Shaping a minibinder against Naegleria sulfiredoxin

The starting design is a helical minibinder of 84 residues that rests its third and fourth helices and its tail against the target, sulfiredoxin from Naegleria. Nothing here comes from a binding experiment: every structure and outcome is a computed prediction.

Target sequence: MSSQQKYHIQVPENYVKPPTNPQPNDRLEIAYNNIQLVDINEIKKPIVPELDYCKVESLMNTIEEDYDKVPPIEALRSPSGCLYVFGGCHRFEAHKQLGKQLVKVNVRNATPLQLQMYLGSSYFTLEAEYMKEKQAREQQQ

Starting design: SEEEREKRVEEAYEELVKMVKEVVKDPKNADKLIDDAVKFLLKNLTYDEQKEVHYRLLERLAKFPNDPLVRKFMSRLHDAVFND

This is the structural model for those sequences.
């Protein structure tokens, strides 16, 4: 058992490593180019979803039974390093309901204009807030 | 084949670019036209192909971030592909 964490919680025992090579499936693999296991609390999810809780419950079962069947949640990383999720609401809620600390994401870098397509002017407020948080963490090292 | 997949992705992307132009030209019918575009994107493409088409559209259309119909189009396509 690992006795120490440096910055984040250790990778859970049931973590499934993303494939190092493409694997065949019923979907073609195009953009699994940066799959990461991230702290769910570090994700910005600014859009309030309408949820089908029957679907959430089904995904909770799948997460526990065969996490490989749960596609990574698509995330966009801003130039400041902030990680945004706009979709995957049922998968995200299922992780929260299970109390999972870590969630598998596929990270793609996004430009300010791309992020503004979803966030509008809220992009500027959210980025400013993130930069304050990041600066505070760095000063407390 | 990878060549056939690229052809499907590029053709779907080009068709959706045409569809967003029709949405902008006809605001009165935008919701129906966007519904048609969502159905087109989800038909005959795998999840990974839909994802790639969506990201190509985001790259192309982010040049018009203040057009509310373009944003509506992109948000509805995003929801259809990613919000499960």
């Amino acid at each position: 058992m690992s006795s120490q964490q440096k910055y984040h919680i250790q990778v859970p025992e049931n973590y499934v490593k993303p494939p190092t090579n493409p694997q065949p499936n019923d979907r073609l693999e195009i953009a699994y180019n940066n799959i990461q296991l991230v702290d769910i609390n570090e994700i910005k999810k600014p859009i309030v979803p309408e949820l089908d809780y029957c679907k959430v419950e089904s995904l909770m079962n799948t997460i526990e039974e065969d996490y490989d069947k749960v596609p990574p949640i698509e995330a966009l990383r801003s130039p400041s390093g902030c990680l945004y999720v706009f979709g995957g609401c049922h998968r995200f809620e299922a992780h929260k309901q299970l109390g999972k600390q870590l969630v598998k994401v596929n990270v793609r870098n996004a430009t300010p204009l791309q992020l503004q397509m979803y966030l509008g002017s809220s992009y500027f407020t959210l980025e400013a807030e993130y930069m304050k948080e990041k600066q505070a963490r760095e000063q407390q090292q | 084949s990878e060549e056939e997949r690229e052809k499907r992705v590029e053709e779907a992307y080009e068709e959706l670019v045409k569809m967003v132009k029709e949405v902008v030209k006809d605001p009165k019918n935008a919701d129906k036209l966007i519904d048609d575009a969502v159905k087109f994107l989800l038909k005959n493409l795998t999840y990974d192909e839909q994802k790639e088409v969506h990201y190509r559209l985001l790259e192309r259309l982010a040049k018009f971030p203040n057009d509310p119909l373009v944003r509506k189009f992109m948000s509805r396509l995003h929801d259809a592909v990613f919000n499960d």

The binder's Leu58, Ala62, Val70, Arg71 and Met74 gather around a target helix bearing Leu113, Gln114, Met117 and Tyr118. Binder His54 hydrogen bonds to that tyrosine, and binder His78 lies against it and target Phe86. Binder Lys51, Tyr55 and Phe82 meet target Glu74, while the backbone at the binder's end hydrogen bonds to target Gly88, His90 and Arg91. Each mutant is made from, and compared with, the template, meaning the best design so far. All changes are in the binder.

1. What does F64Y do in the loop after helix 3? Prediction: Binding is essentially unchanged. Phe64 only grazes target Met117, and Tyr64 finds no lasting partner, although the pose shifts. The starting design remains the template.

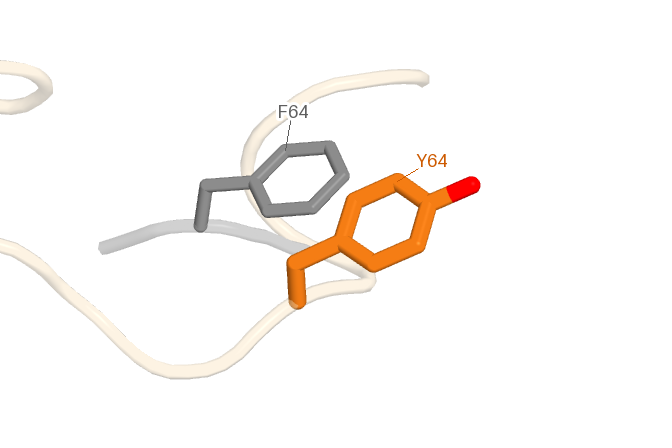
F64Y, with the old side chain gray and the new one orange; target residues, blue in close-ups, are too distant to appear here. Dashes in these pictures mark polar contacts in a single prediction; some don't hold up in repeat predictions, and the text doesn't count them.

2. What if loop residue Thr46 grows, with T46W? Prediction: The mutant performs about the same in silico and is not kept. Thr46 has no steady partner, and Trp46 merely brushes target Arg27. In a shifted pose, binder Asp48 forms a salt bridge with that arginine and binder Lys51 reaches target Ala31, to no net benefit.

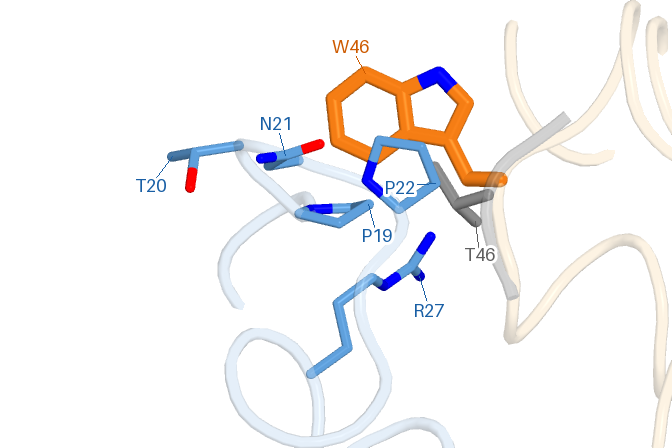
T46W near target Pro19, Thr20, Asn21, Pro22 and Arg27, with the old binder laid onto the new pose.

3. How do E49A, L58F and S75D fare together? Prediction: The mutant is a far poorer predicted binder and is dropped. In the template, Leu58 nestles against target Gln114, Met117 and Tyr118, Ser75 skims Met117, and Glu49 has no stable contact. The mutant cannot be placed reliably on the target. Extra bulk or charge beside a largely nonpolar patch may be responsible, but no change is isolated.

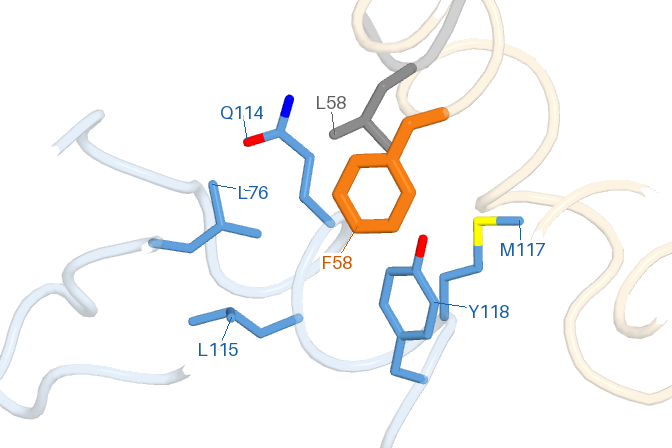
L58F among target Leu76, Gln114, Leu115, Met117 and Tyr118.

4. What follows from D48T, early in helix 3? Prediction: The change is predicted to boost binding, and this mutant becomes the template. Asp48 only brushes target Arg27, whereas Thr48 hydrogen bonds to target Asp26 through both backbone and side chain. The pose shifts, bringing binder Tyr47 against target Pro24 and Ile30 and into a backbone hydrogen bond with Asp26. Removing a negative charge plausibly eases the approach to that aspartate.

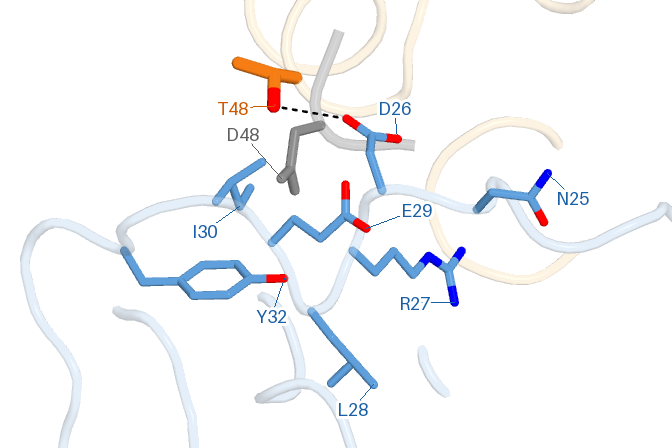
D48T beside the target stretch from Asn25 to Ile30, and Tyr32.

5. How does the loop respond to P65H? Prediction: The mutant outperforms the template in silico and replaces it. Pro65 makes only glancing contact with target Leu113 and Met117, while His65 settles against both and against Gln116. The larger ring probably covers this helix more fully. The gain comes even though binder Thr48 loses its hydrogen bonds to target Asp26.

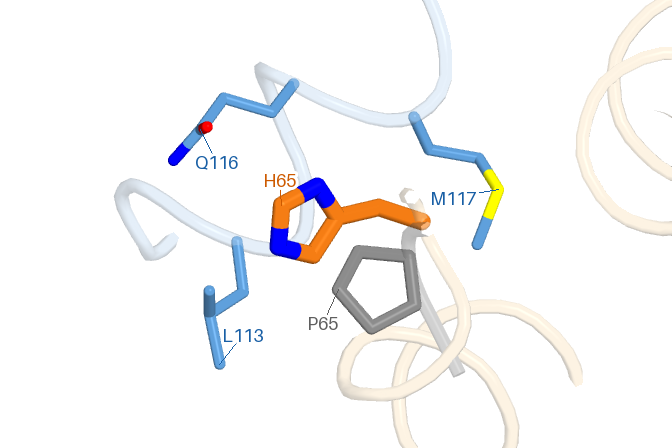
P65H with target Leu113, Gln116 and Met117.

6. What does F64Y do with His65 next door? Prediction: Computed binding holds level, and the template stays. Neither phenylalanine nor tyrosine keeps in touch with the target here, so the added hydroxyl seems to have nothing to engage.

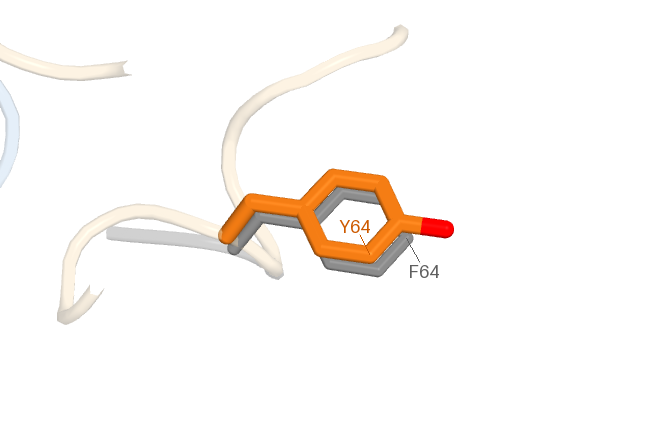
F64Y, with no target residue near enough to draw.

7. What comes of N83S in the tail? Prediction: The mutant is a comparable predicted binder and is not adopted. Asn83 lightly touches target Gln23, Pro49 and the stretch from Gly87 to Cys89. Ser83 makes a backbone-to-backbone hydrogen bond with target Cys89, and binder Asp84 adds a backbone bond to target Arg91, yet no advantage follows.

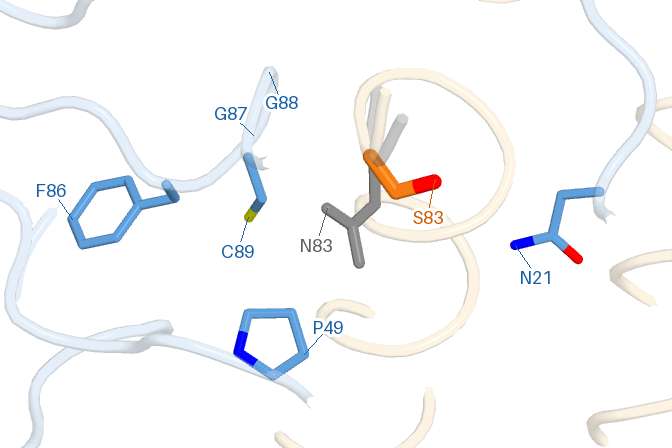
N83S near target Asn21, Pro49, Phe86, Gly87, Gly88 and Cys89.

8. Does K25S in helix 1 matter? Prediction: Binding is expected to stay much the same, so the template stands. Neither lysine nor serine makes lasting contact with the target from here.

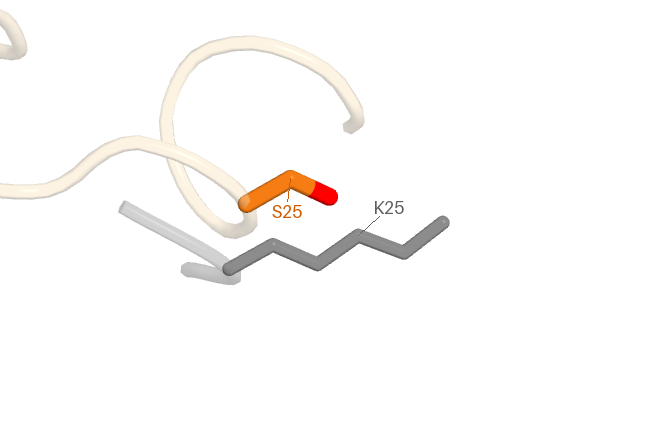
K25S, with no target residue within drawing range.

9. What about K25S combined with K63P and S75I? Prediction: The mutant matches the template in silico and is set aside. Position 25 stays off the interface, Pro63 grazes target Leu113 as Lys63 does, and Ile75 skims target Met117 and Tyr118 as Ser75 does. Binder Arg71 gains a hydrogen bond to the backbone of target Tyr118, without evident benefit.

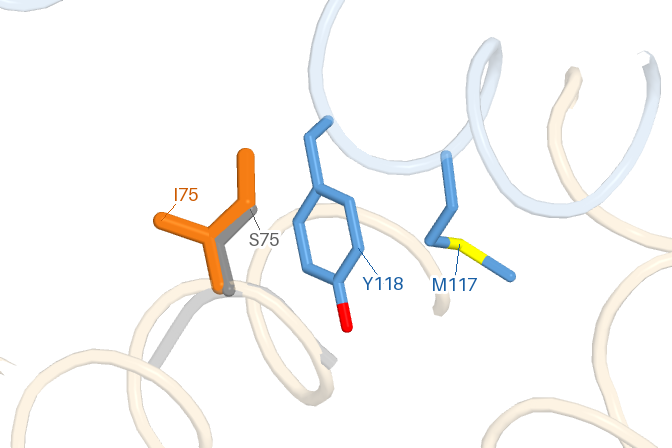
S75I beside target Met117 and Tyr118.

10. How does L58F behave alone? Prediction: It is predicted to impair binding, so Leu58 stays. Phe58 keeps the leucine's contacts with target Gln114, Met117 and Tyr118 and also reaches Leu76. Touching more residues need not mean fitting better: the rigid ring probably suits this space less well than a branched aliphatic chain.

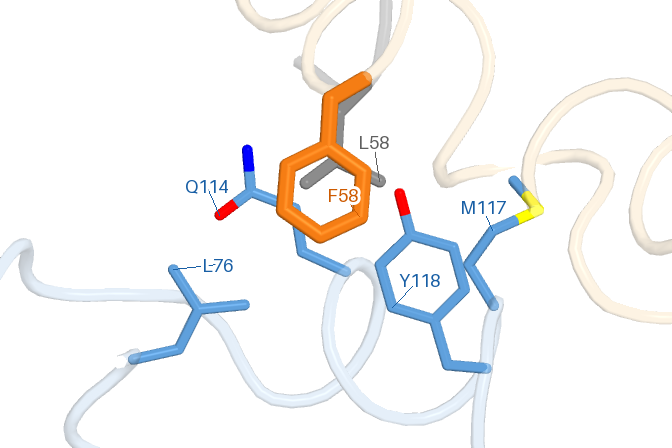
L58F with target Leu76, Gln114, Met117 and Tyr118.

11. What happens with Y47E, A62S and N83S? Prediction: The mutant underperforms in silico and is discarded. Tyr47 lies against target Pro24, Arg27 and Ile30 and bonds to Asp26, all of which Glu47 gives up. Ser62 retains the alanine's contacts with target Leu113 and Gln114, and the light contacts of position 83 dwindle to target Gly88. As the pose shifts, binder Lys51 loses its salt bridge to target Glu74, though binder Asp84 gains one to target Lys55. Losing the aromatic ring is a plausible cause, but it is not tested alone.

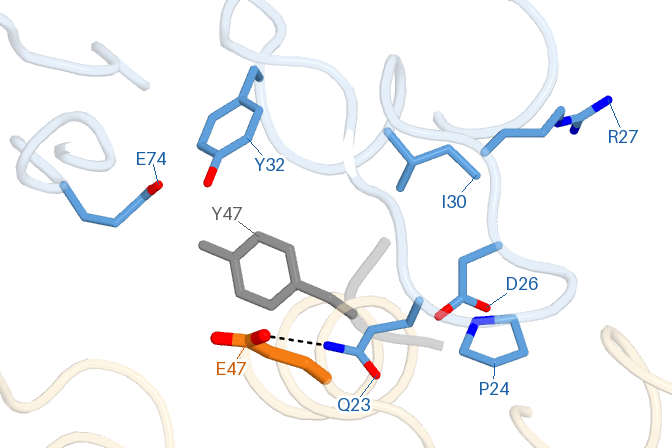
Y47E among target Gln23, Pro24, Asp26, Arg27, Ile30, Tyr32 and Glu74.

12. Where do Y55F, L61H and F82K lead? Prediction: Together they are predicted to diminish binding greatly, and none is kept. In the template, Tyr55 rests on target Leu76 and Arg108, Leu61 grazes target Met117, and Phe82 lies against target Glu74 while bonding to Gly88 through the backbone. No dependable pose emerges for the mutant, so contacts cannot show which change is responsible.

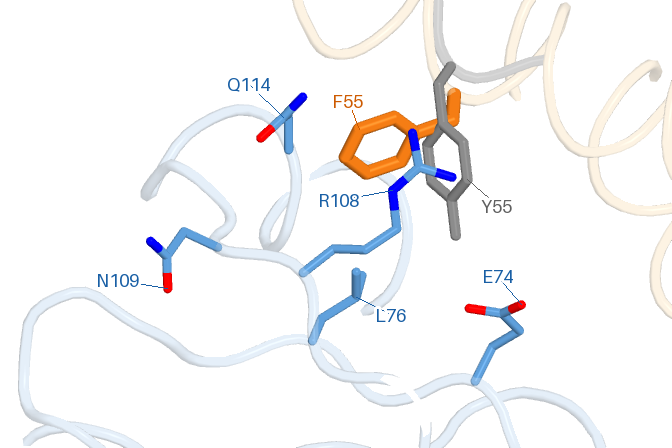
Y55F near target Glu74, Leu76, Arg108, Asn109 and Gln114.

13. What is the effect of V20A in helix 1? Prediction: Modelled binding hardly moves, and the template is retained. Neither valine nor alanine engages the target. Binder Tyr47 slips off target Pro24 at no apparent cost.

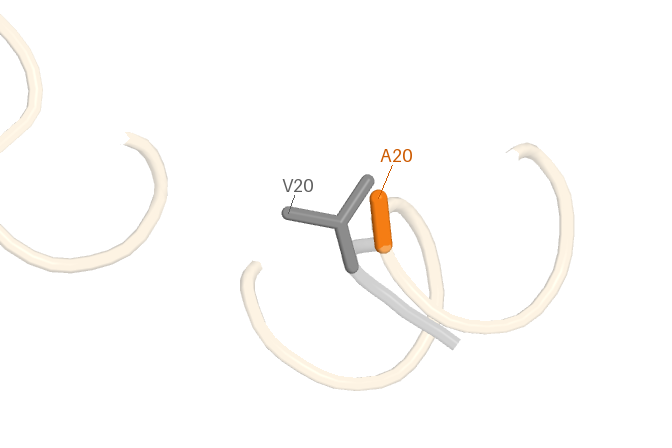
V20A, with no target residue close enough to show.

14. How does helix 3 take K51F, L58Q and A62L? Prediction: The mutant underperforms by a wide margin in silico and is dropped. Phe51 trades the lysine's salt bridge with target Glu74 for packing against Arg27, Ile30 and Glu74. Gln58 hydrogen bonds to target Tyr118 but forfeits the leucine's packing. Leu62 still meets target Leu113 and Gln114, while binder His65 leaves target Met117. Lost charge pairing and nonpolar fit may outweigh new bonds to target Gln23 and Asp26, though the changes cannot be separated.

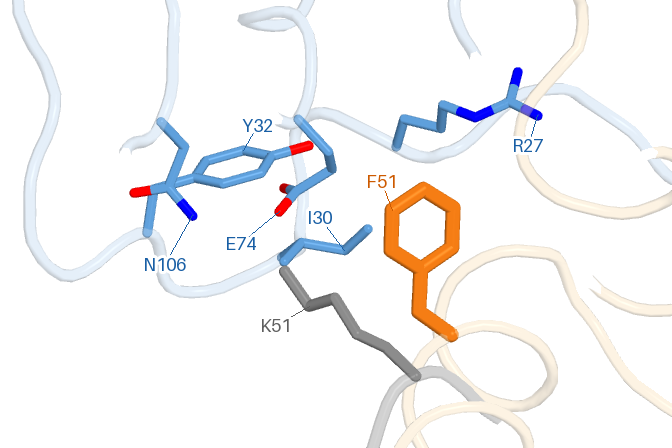
K51F with target Arg27, Ile30, Tyr32, Glu74 and Asn106.

15. What does reversing a charge with K21E do? Prediction: The mutant is an equivalent predicted binder and is not carried forward. This helix 1 position has no steady target contact with either charge.

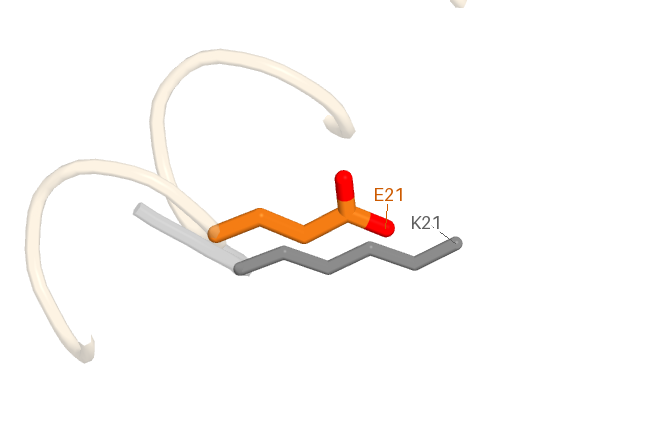
K21E, with the target too distant to draw.

16. What do T48S, F64Y and S75I do jointly? Prediction: They are predicted to improve binding, and all three enter the template. Thr48 only brushes target Asp26 and Ile30, whereas Ser48 makes a backbone hydrogen bond to the first and sits against the second. Tyr64 now grazes target Met117, and Ile75, like Ser75, skims Met117 and Tyr118. Binder Arg71 bonds to the backbone of target Tyr118, while binder Val70 leaves Met117. The earlier neutral results with F64Y and S75I point toward the smaller serine, but the combination may be what matters.

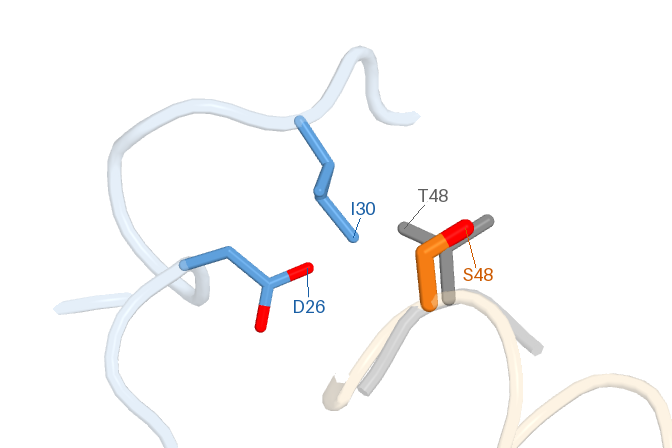
T48S beside target Asp26 and Ile30.

17. How does the tail respond to N83D? Prediction: The mutant runs level in silico, so Asn83 stays. In this template the asparagine rests on target Cys89 and hydrogen bonds to its backbone, while Asp83 only brushes target Pro49, Gly87, Gly88 and Cys89. The closer contact appears dispensable.

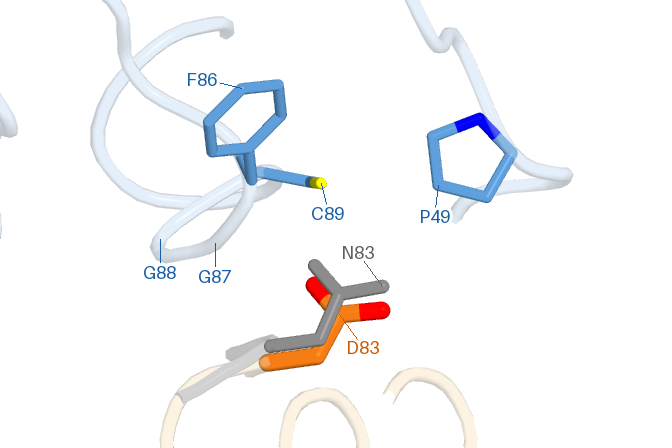
N83D near target Pro49, Phe86, Gly87, Gly88 and Cys89.

18. What results from A62W in helix 3? Prediction: The mutant is a much poorer predicted binder, and Ala62 stays. Alanine fits against target Leu113 and Gln114, but tryptophan holds only Leu113. The pose shifts, and although binder Val70 regains target Met117, binder Tyr47 loses target Pro24 and Ile30, and binder Ser48 its bond to target Asp26. The bulky ring probably levers the helix out of place, disturbing its other end.

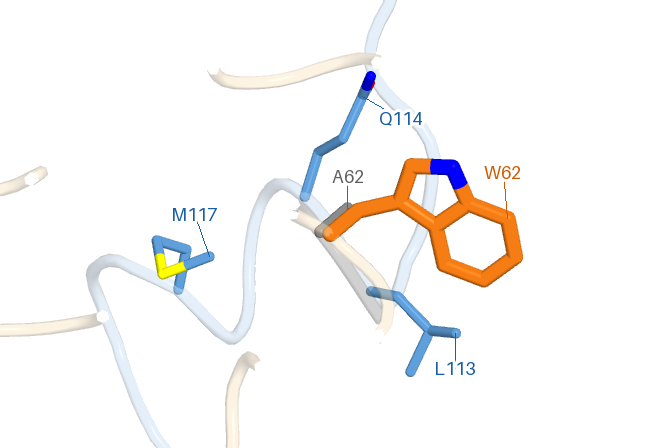
A62W with target Leu113, Gln114 and Met117, the old binder laid onto the new pose.

The best design overall is mutant 16, a far better predicted binder than the start, with a confidently modelled interface. It carries D48S (by way of threonine), F64Y, P65H and S75I.

Final design: SEEEREKRVEEAYEELVKMVKEVVKDPKNADKLIDDAVKFLLKNLTYSEQKEVHYRLLERLAKYHNDPLVRKFMIRLHDAVFND

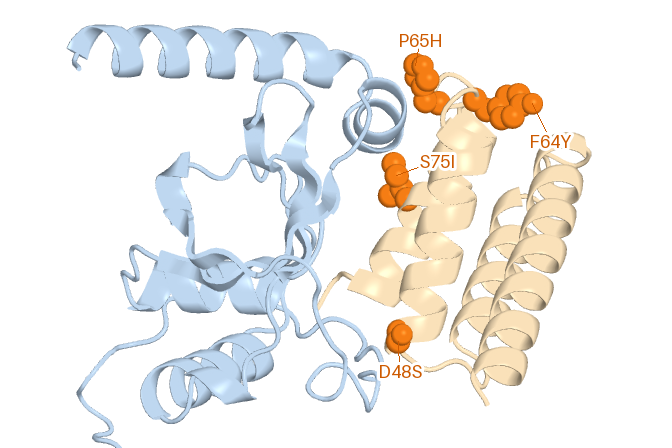
The final complex, with the target pale blue, the binder pale orange and side chains that differ from the start as orange spheres.

The predictions favor a binder that fits closely around the target helix from Leu113 to Tyr118. That means leucine at binder position 58, a small alanine at 62 and histidine at 65, with His54, Arg71, Met74 and His78 also in contact but never varied. At the target loop from Pro24 to Ile30, they favor a small, neutral hydroxyl side chain at binder position 48, and probably an aromatic one at 47. Binder Lys51 pairs with target Glu74, with the rings of binder Tyr55 and Phe82 nearby; these seem worth keeping, though they are changed only in combinations.

The predictions argue against aromatic bulk at binder positions 58 and 62 and, less certainly, against acidic residues at 47 and 48 or a polar one at 58. The changes tried in helix 1, and singly at binder positions 46, 64 and 83, make little computed difference, even when they add a hydrogen bond.